# Fitting a helical minibinder to the loops of an archaeal lactate utilization protein

This site on the lactate utilization protein from a Candidatus Bathyarchaeota archaeon posed a problem of mixed chemistry. Prolines and methionines offered nonpolar surface, but they lay among charged side chains and loop backbone, which are costly to bury without polar partners. A 94-residue helical minibinder had to accommodate both. All structures and effects on binding were computed, not measured.

Target sequence: MREEKKWFSDHLIQRTVKALENNGFKTVLASDKNQALKEALQLIPEKAKVGIGGSVTVREVDLVSELIKRGNDVLENWSRKVTPEEDMAIRKGHLTCDVFITSSNAITEDGKLVNIDGMGNRVASMIFGPKKVIVIAGINKIVRDVHAGIDRIRHTATPMNVKRMGGTTPCVTNVCDLEKCQPPNRHCHVITIIEKIPIKTDTTIILVNEELGF

Starting binder: GPDWEEALEYIEERFEDFAEEFKEEYEAEGGDIDELDEEFMRKLRQAFNKFVEKGLREFFEEHGDNDPLYFQYLQTFYFDKFEYYKEELLNLLR

The two are predicted to dock like this:
Amino acid sequence: MREEKKWFSDHLIQRTVKALENNGFKTVLASDKNQALKEALQLIPEKAKVGIGGSVTVREVDLVSELIKRGNDVLENWSRKVTPEEDMAIRKGHLTCDVFITSSNAITEDGKLVNIDGMGNRVASMIFGPKKVIVIAGINKIVRDVHAGIDRIRHTATPMNVKRMGGTTPCVTNVCDLEKCQPPNRHCHVITIIEKIPIKTDTTIILVNEELGF
Amino acid sequence: GPDWEEALEYIEERFEDFAEEFKEEYEAEGGDIDELDEEFMRKLRQAFNKFVEKGLREFFEEHGDNDPLYFQYLQTFYFDKFEYYKEELLNLLR
């Protein structure tokens, strides 16, 4: 680990935290994914109904298994077989859960959350419905501004996520090309930008000083 | 549109044929079905995704449905949950 890189990441994180707080978000710093797990568990009541948004970042923190061990009612659709009907019910259930846990595709240095989603359920639950939202994000998600956030998603996050699924959108086979990227072979359907904490959605950002997810 | 339960049944009824075809092709290319390395998993996922796409297209055509968003939902459902179906497929390859 080079001192210049540590200095840069610490400086970047501190500016981003300040900006997020200026926009009304609550923030928690974690040095790594293990501390992120501990911080998240402390923010989640032991009897809470917990929704888990689709996120490699959340999977890497291993939060779902710990919540199940603790006895929380966990609405997730990746660790067990579900039917399409059950999958949809779980996604709709996130809108009324006590705590919704997800990541953000990008976080801007001026404290905004930028996301692109396909079905829209994840971004809907980030905005309205759950009593509390917890966003876990690694330092790799921090970008200069909204434009850089959208660019990061289309050229970095989305291609890796589609590659993980084995998909063949233009961003995987060549480069992002919105003219060629059409249903049924298109995953980027909805862009959301959260500029300030939504008025009725208590939102905490756990910002992790390491790379997580895509 | 077609019932998702019937669509899943149509696809899953053909898993055994898919697994046999994949095994034959992989071994013909010099692959070892008992080695679960990165190349095996990449090829299995790629073949499975093609199999799912073809099966769903056949099923939608039989039901006279051309709703691309519903098709994409069911297709993505299988793609995103490959890890779950992987274990069933590996059992069939034995």

Each trial was made on, and compared with, the best design up to that point, called the parent sequence.

## Around the target's R80–E85 stretch and in the supporting helices

The first trial, Y84E, replaced a tyrosine in binder helix 3 that lay against the target's R80 and K81. It was predicted to be deleterious and was dropped. The variant had no reliably modelled binding mode. Glutamate might seem a natural partner for two basic residues, but their long side chains also offer nonpolar surface, which the ring probably covered better.

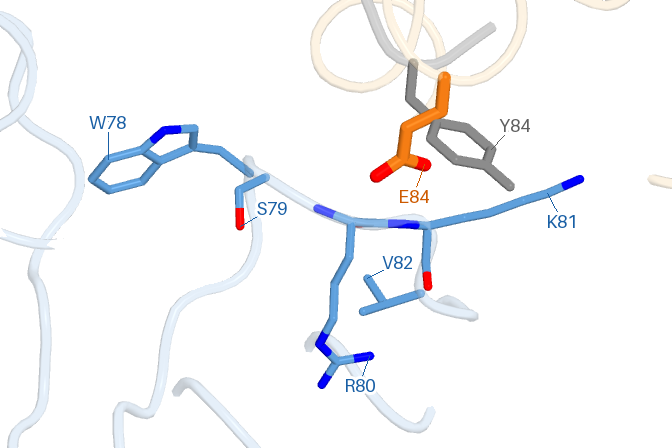
Binder Y84E beside target W78, S79, R80, K81 and V82, with the old side chain gray, the new one orange and target residues blue. Dashes in these pictures mark polar contacts in a single prediction; the text follows the consensus of the predictions, so the two can differ.

Next came L8I with Y85M. The binder's L8, in helix 1, touched target P84, while its Y85 rested on target K81. The predicted effect was neutral, and the parent sequence stayed. Isoleucine still reached P84, whereas methionine made no lasting contact. Binder T76 also picked up target H187, so small gains and losses may have cancelled.

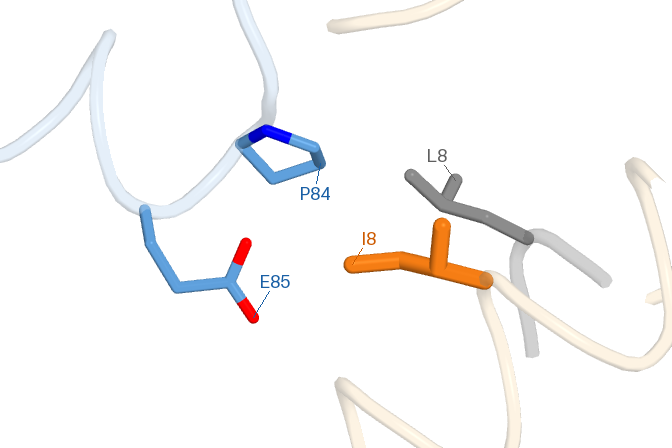
Binder L8I near target P84 and E85.

F51A shortened a side chain in binder helix 2 that had no persistent contact with the target. The prediction was deleterious, with no dependable placement of the binder, and phenylalanine was retained. Interface contacts did not explain this. The ring may have supported the packing between the binder's own helices.

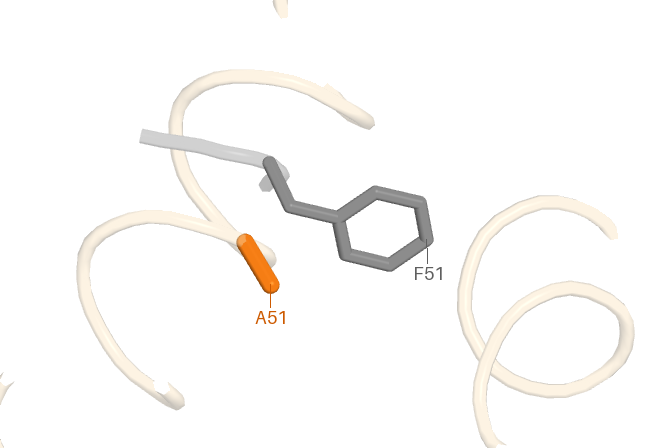
Binder F51A, with no target residue close enough to be drawn.

## The middle of helix 3 and the target's prolines

F71I and Y73L were tested together. Binder F71 lay on target P184. Binder Y73 packed against target P84, M88 and M119, and hydrogen-bonded to D87 and the P84 backbone. Predicted to be strongly deleterious, the pair was discarded. No convincing complex emerged. Aromatic rings stack well on proline, and leucine cannot reproduce tyrosine's side-chain hydrogen bonds, but the loss could not be assigned to either replacement.

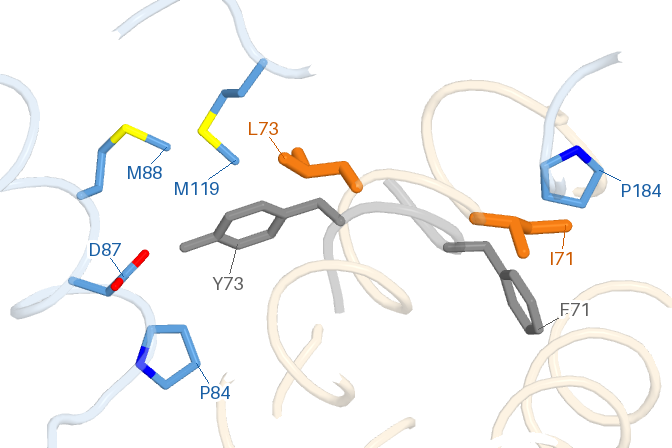
Binder Y73L and F71I with target P84, D87, M88, M119 and P184.

Y73R then changed that same tyrosine alone, with its contacts to target P84, D87, M88 and M119. This was predicted to be strongly deleterious and was rejected, the binder's position again being uncertain. Arginine could in principle have paired with D87, but a flexible cation was probably a poor fit between a proline and two methionines. Both trials at this position were consistent with a preference for the aromatic ring.

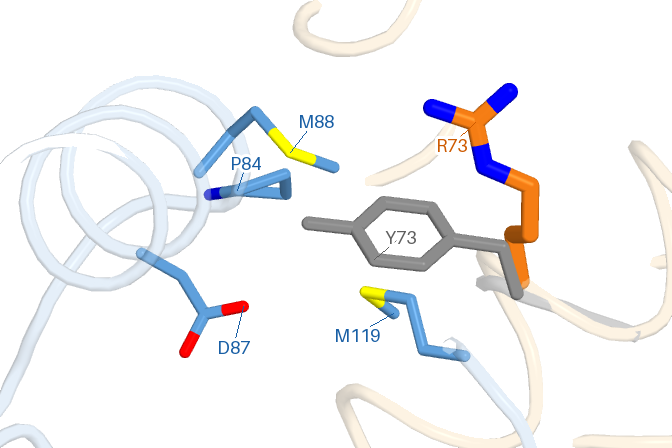
Binder Y73R, laid onto the earlier design's pose, with target P84, D87, M88 and M119.

The following trial combined P68D and F77N. Binder P68 touched target P184, and binder F77 covered target V82, T83, P84 and D87. The combination was predicted to be strongly deleterious, so the starting binder remained the parent sequence. The variant could not be docked with confidence. Two nonpolar rings had become small polar groups, plausibly losing packing at both prolines, though their separate effects were unknown.

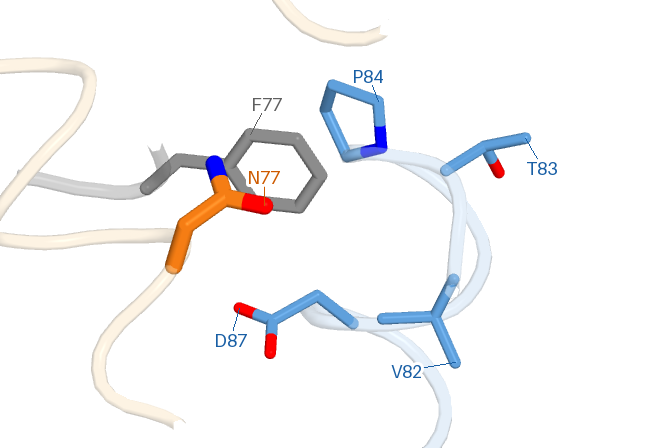
Binder F77N with target V82, T83, P84 and D87.

## Facing the target's N77–R91 segment

K81Q removed a charge from helix 3. The binder's lysine had packed on target V82 and formed a salt bridge with D87, while lying near the like-charged R91. The replacement was predicted to be beneficial and entered the parent sequence. Glutamine hydrogen-bonded to the backbone of target N77, R80 and V82, and binder D80 switched its salt bridge from target R164 to R91. An amide can both donate and accept hydrogen bonds, which likely suited this loop, and relief of the repulsion from R91 may have helped.

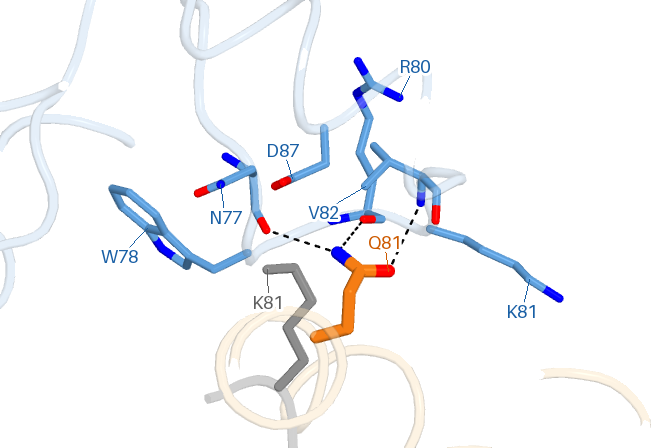
Binder K81Q among target N77, W78, R80, K81, V82 and D87.

F77H exchanged the binder ring lying over target V82, T83, P84 and D87 for a smaller, more polar one. It was predicted to be beneficial and was carried forward. Histidine kept the packing on T83 and P84, although binder Y73 lost its hydrogen bond to D87. The immediate contacts offered no clear explanation. In later models, however, H77 hydrogen-bonded to target D87 and the V82 backbone, suggesting that a ring with polar atoms suited this partly polar patch.

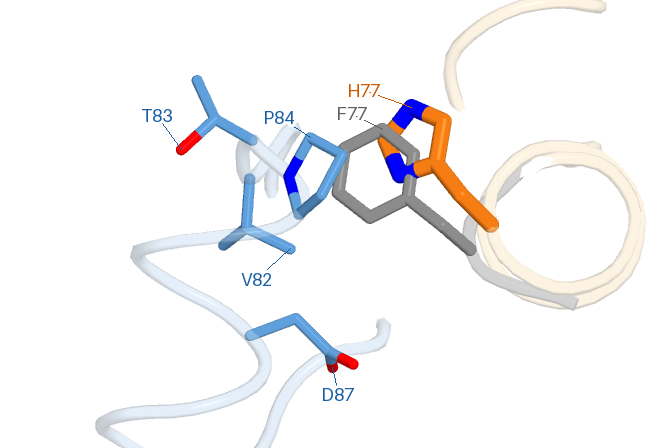
Binder F77H against target V82, T83, P84 and D87.

In helix 1, W4E replaced a tryptophan that spanned target T83, P84 and E85. The predicted effect was beneficial, and E4 joined the parent sequence. Glutamate touched only P84, while across the interface binder Q46 gained a hydrogen bond to the target's K163 backbone and packing on G166. Since the local contact shrank, the reason was unclear. Removing bulk may have let the binder settle differently.

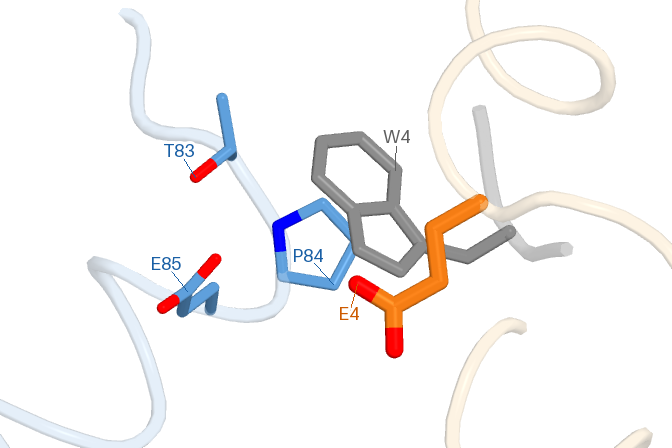
Binder W4E near target T83, P84 and E85.

Q46Y and H77Y introduced two tyrosines. Binder Q46 had those contacts with target K163 and G166. Binder H77 packed on target V82, T83, P84 and D87, with hydrogen bonds to D87 and the V82 backbone. Together the replacements were predicted to be deleterious, and neither was kept. Y46 still touched G166 but lost the bond to K163, while Y77 retained the packing and the V82 bond but not the bond to D87. Either missing hydrogen bond could have contributed.

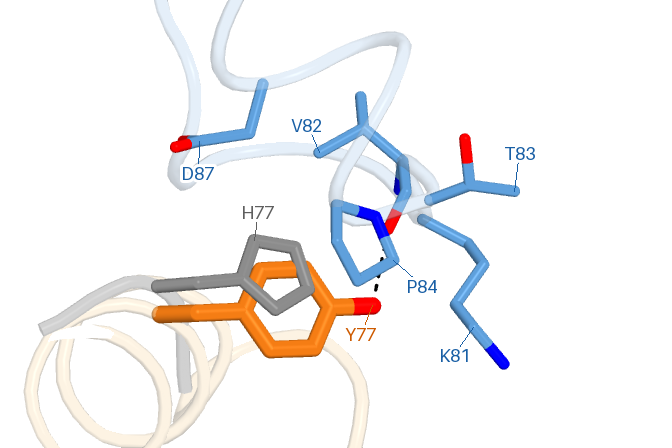
Binder H77Y with target K81, V82, T83, P84 and D87.

E12N neutralized a glutamate in binder helix 1 that formed a salt bridge with target K81. It was predicted to be strongly deleterious, leaving the parent sequence unchanged. Asparagine made no stable contact with the target. Shorter and uncharged, it presumably could neither reach nor attract the lysine, and the few packing contacts gained elsewhere did not compensate.

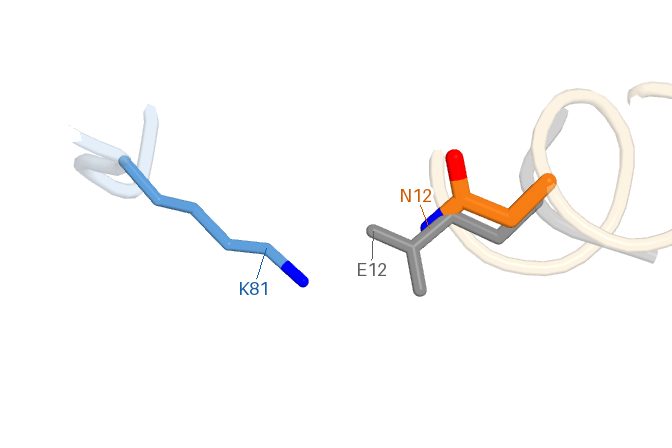
Binder E12N near target K81.

D80N swapped acid for amide at the binder residue paired with target R91. A strongly deleterious effect was predicted, and aspartate stayed. Asparagine only grazed target M165, and the salt bridge from binder E12 to target K81 disappeared as well. Because the two side chains are nearly the same size, the negative charge was probably what mattered.

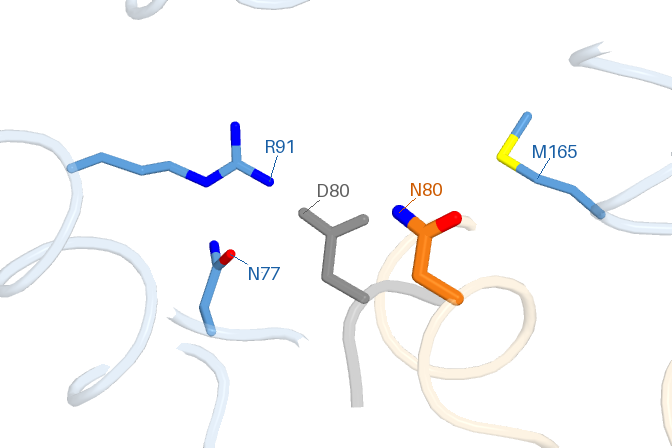
Binder D80N with target N77, R91 and M165.

## The target's M165 region and the rim of the site

N49G was paired with F79W. Binder N49, in helix 2, hydrogen-bonded to the backbone of target M165, which binder F79, in helix 3, only brushed. This pair was predicted to be beneficial, and both replacements were adopted. Tryptophan packed against target M165, G167 and H187, while glycine made only faint contact with M165 and G166. The larger ring plausibly filled unused space, perhaps with glycine making room, but neither change was tested alone.

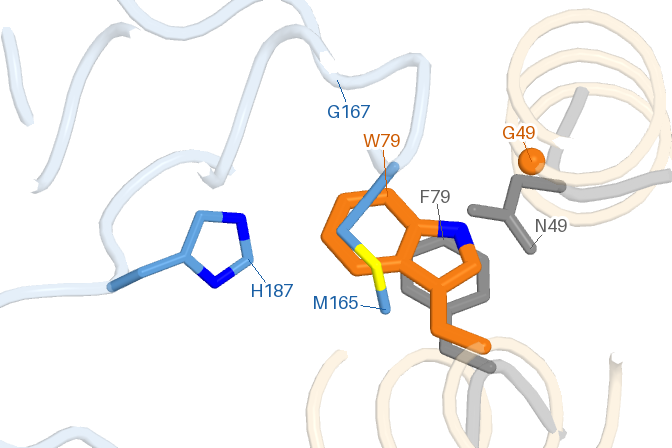
Binder F79W and N49G with target M165, G167 and H187.

E4Y and P68L altered two proline-facing positions: binder E4 touched target P84, and binder P68 touched target P183 and P184. The result was predicted to be deleterious and was set aside. Tyrosine kept P84 and added packing and a hydrogen bond at target E85, whereas leucine held only P184. Binder L69 also lost P183, and binder Q72 lost a hydrogen bond to target H189. Disturbance of that loop contact may have been responsible, or renewed bulk at position 4, where tryptophan had also fared worse than glutamate.

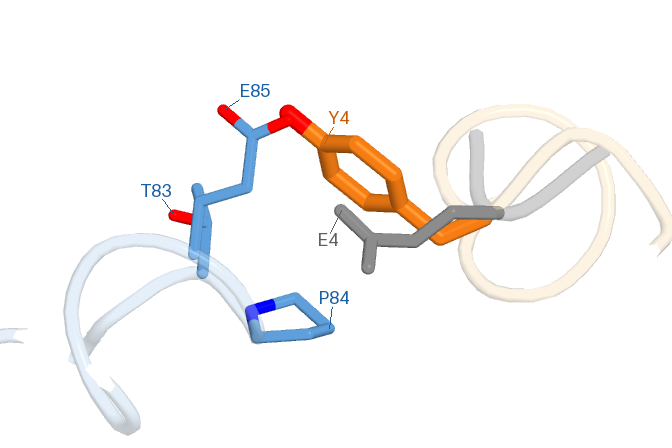
Binder E4Y beside target T83, P84 and E85.

E5Q removed a charge from a helix 1 residue of the binder with no regular target contact. It was predicted to be neutral and was not taken up. Glutamine did not engage the target either, so this charge apparently mattered little.

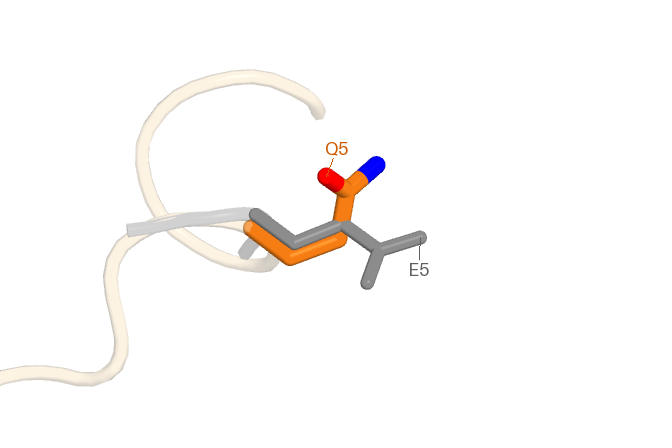
Binder E5Q, with no target residue near enough to be shown.

## The backbone of the target's N77–V82 loop

Q81E placed an acid where the binder's glutamine hydrogen-bonded to the backbone of target N77, R80 and V82. The replacement was predicted to be strongly deleterious and was rejected. No trustworthy binding mode was obtained. Glutamate has nearly the same shape, but it cannot donate hydrogen bonds to backbone carbonyls, and it may have been repelled by target D87.

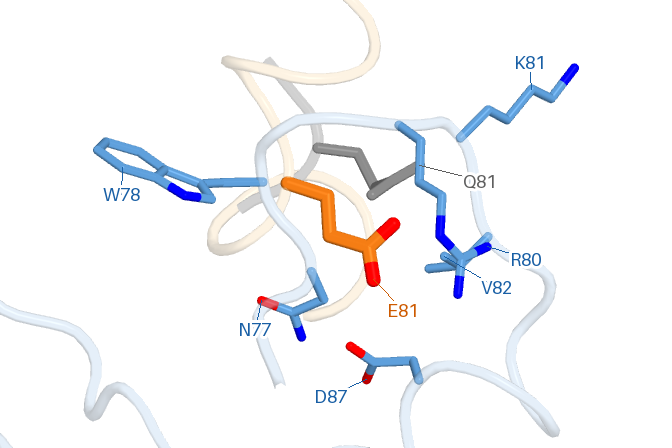
Binder Q81E among target N77, W78, R80, K81, V82 and D87.

Q81L put a nonpolar side chain in place of the same glutamine and its bonds to the target's N77, R80 and V82 backbone. It too was predicted to be strongly deleterious, with no well-defined complex, and glutamine remained. Leucine would probably have covered polar backbone without satisfying it. Of the four residues tried here, only glutamine combined neutrality with side-chain hydrogen bonding.

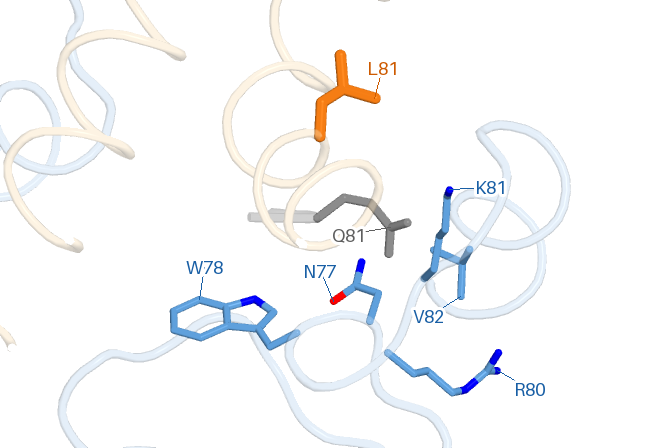
Binder Q81L with target N77, W78, R80, K81 and V82.

## The whole interface

The best design carried W4E, N49G, F77H, F79W and K81Q. It was predicted to bind far better than the starting binder, with a confidently modelled interface.

Final binder: GPDEEEALEYIEERFEDFAEEFKEEYEAEGGDIDELDEEFMRKLRQAFGKFVEKGLREFFEEHGDNDPLYFQYLQTHYWDQFEYYKEELLNLLR

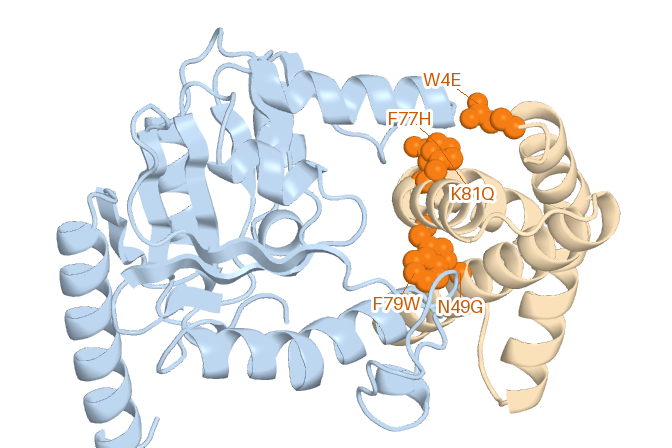
The final complex, with the target pale blue, the binder pale orange and the side chains that differ from the start as orange spheres.

The predictions favored an interface carried mainly by binder helix 3. Position 73 called for tyrosine against target P84 and M88, position 77 for histidine beside target V82 and D87, and position 81 for a neutral amide facing the loop backbone. Binder Y84 suited target R80 and K81, while W79, tested only together with G49, covered the target's M165 region. Binder P68 and F71 lay on the target's P183–P184 pair and seemed worth preserving, although each was changed only alongside another residue.

Charge was favored where it had a specific partner: binder E12 with target K81, and binder D80 with target R91. At binder position 4, glutamate was preferred to tryptophan despite touching less of the target. The predictions argued against neutralizing E12 or D80, placing a charge at binder position 73, 81 or 84, putting leucine at 81, or trimming F51 merely because it did not contact the target.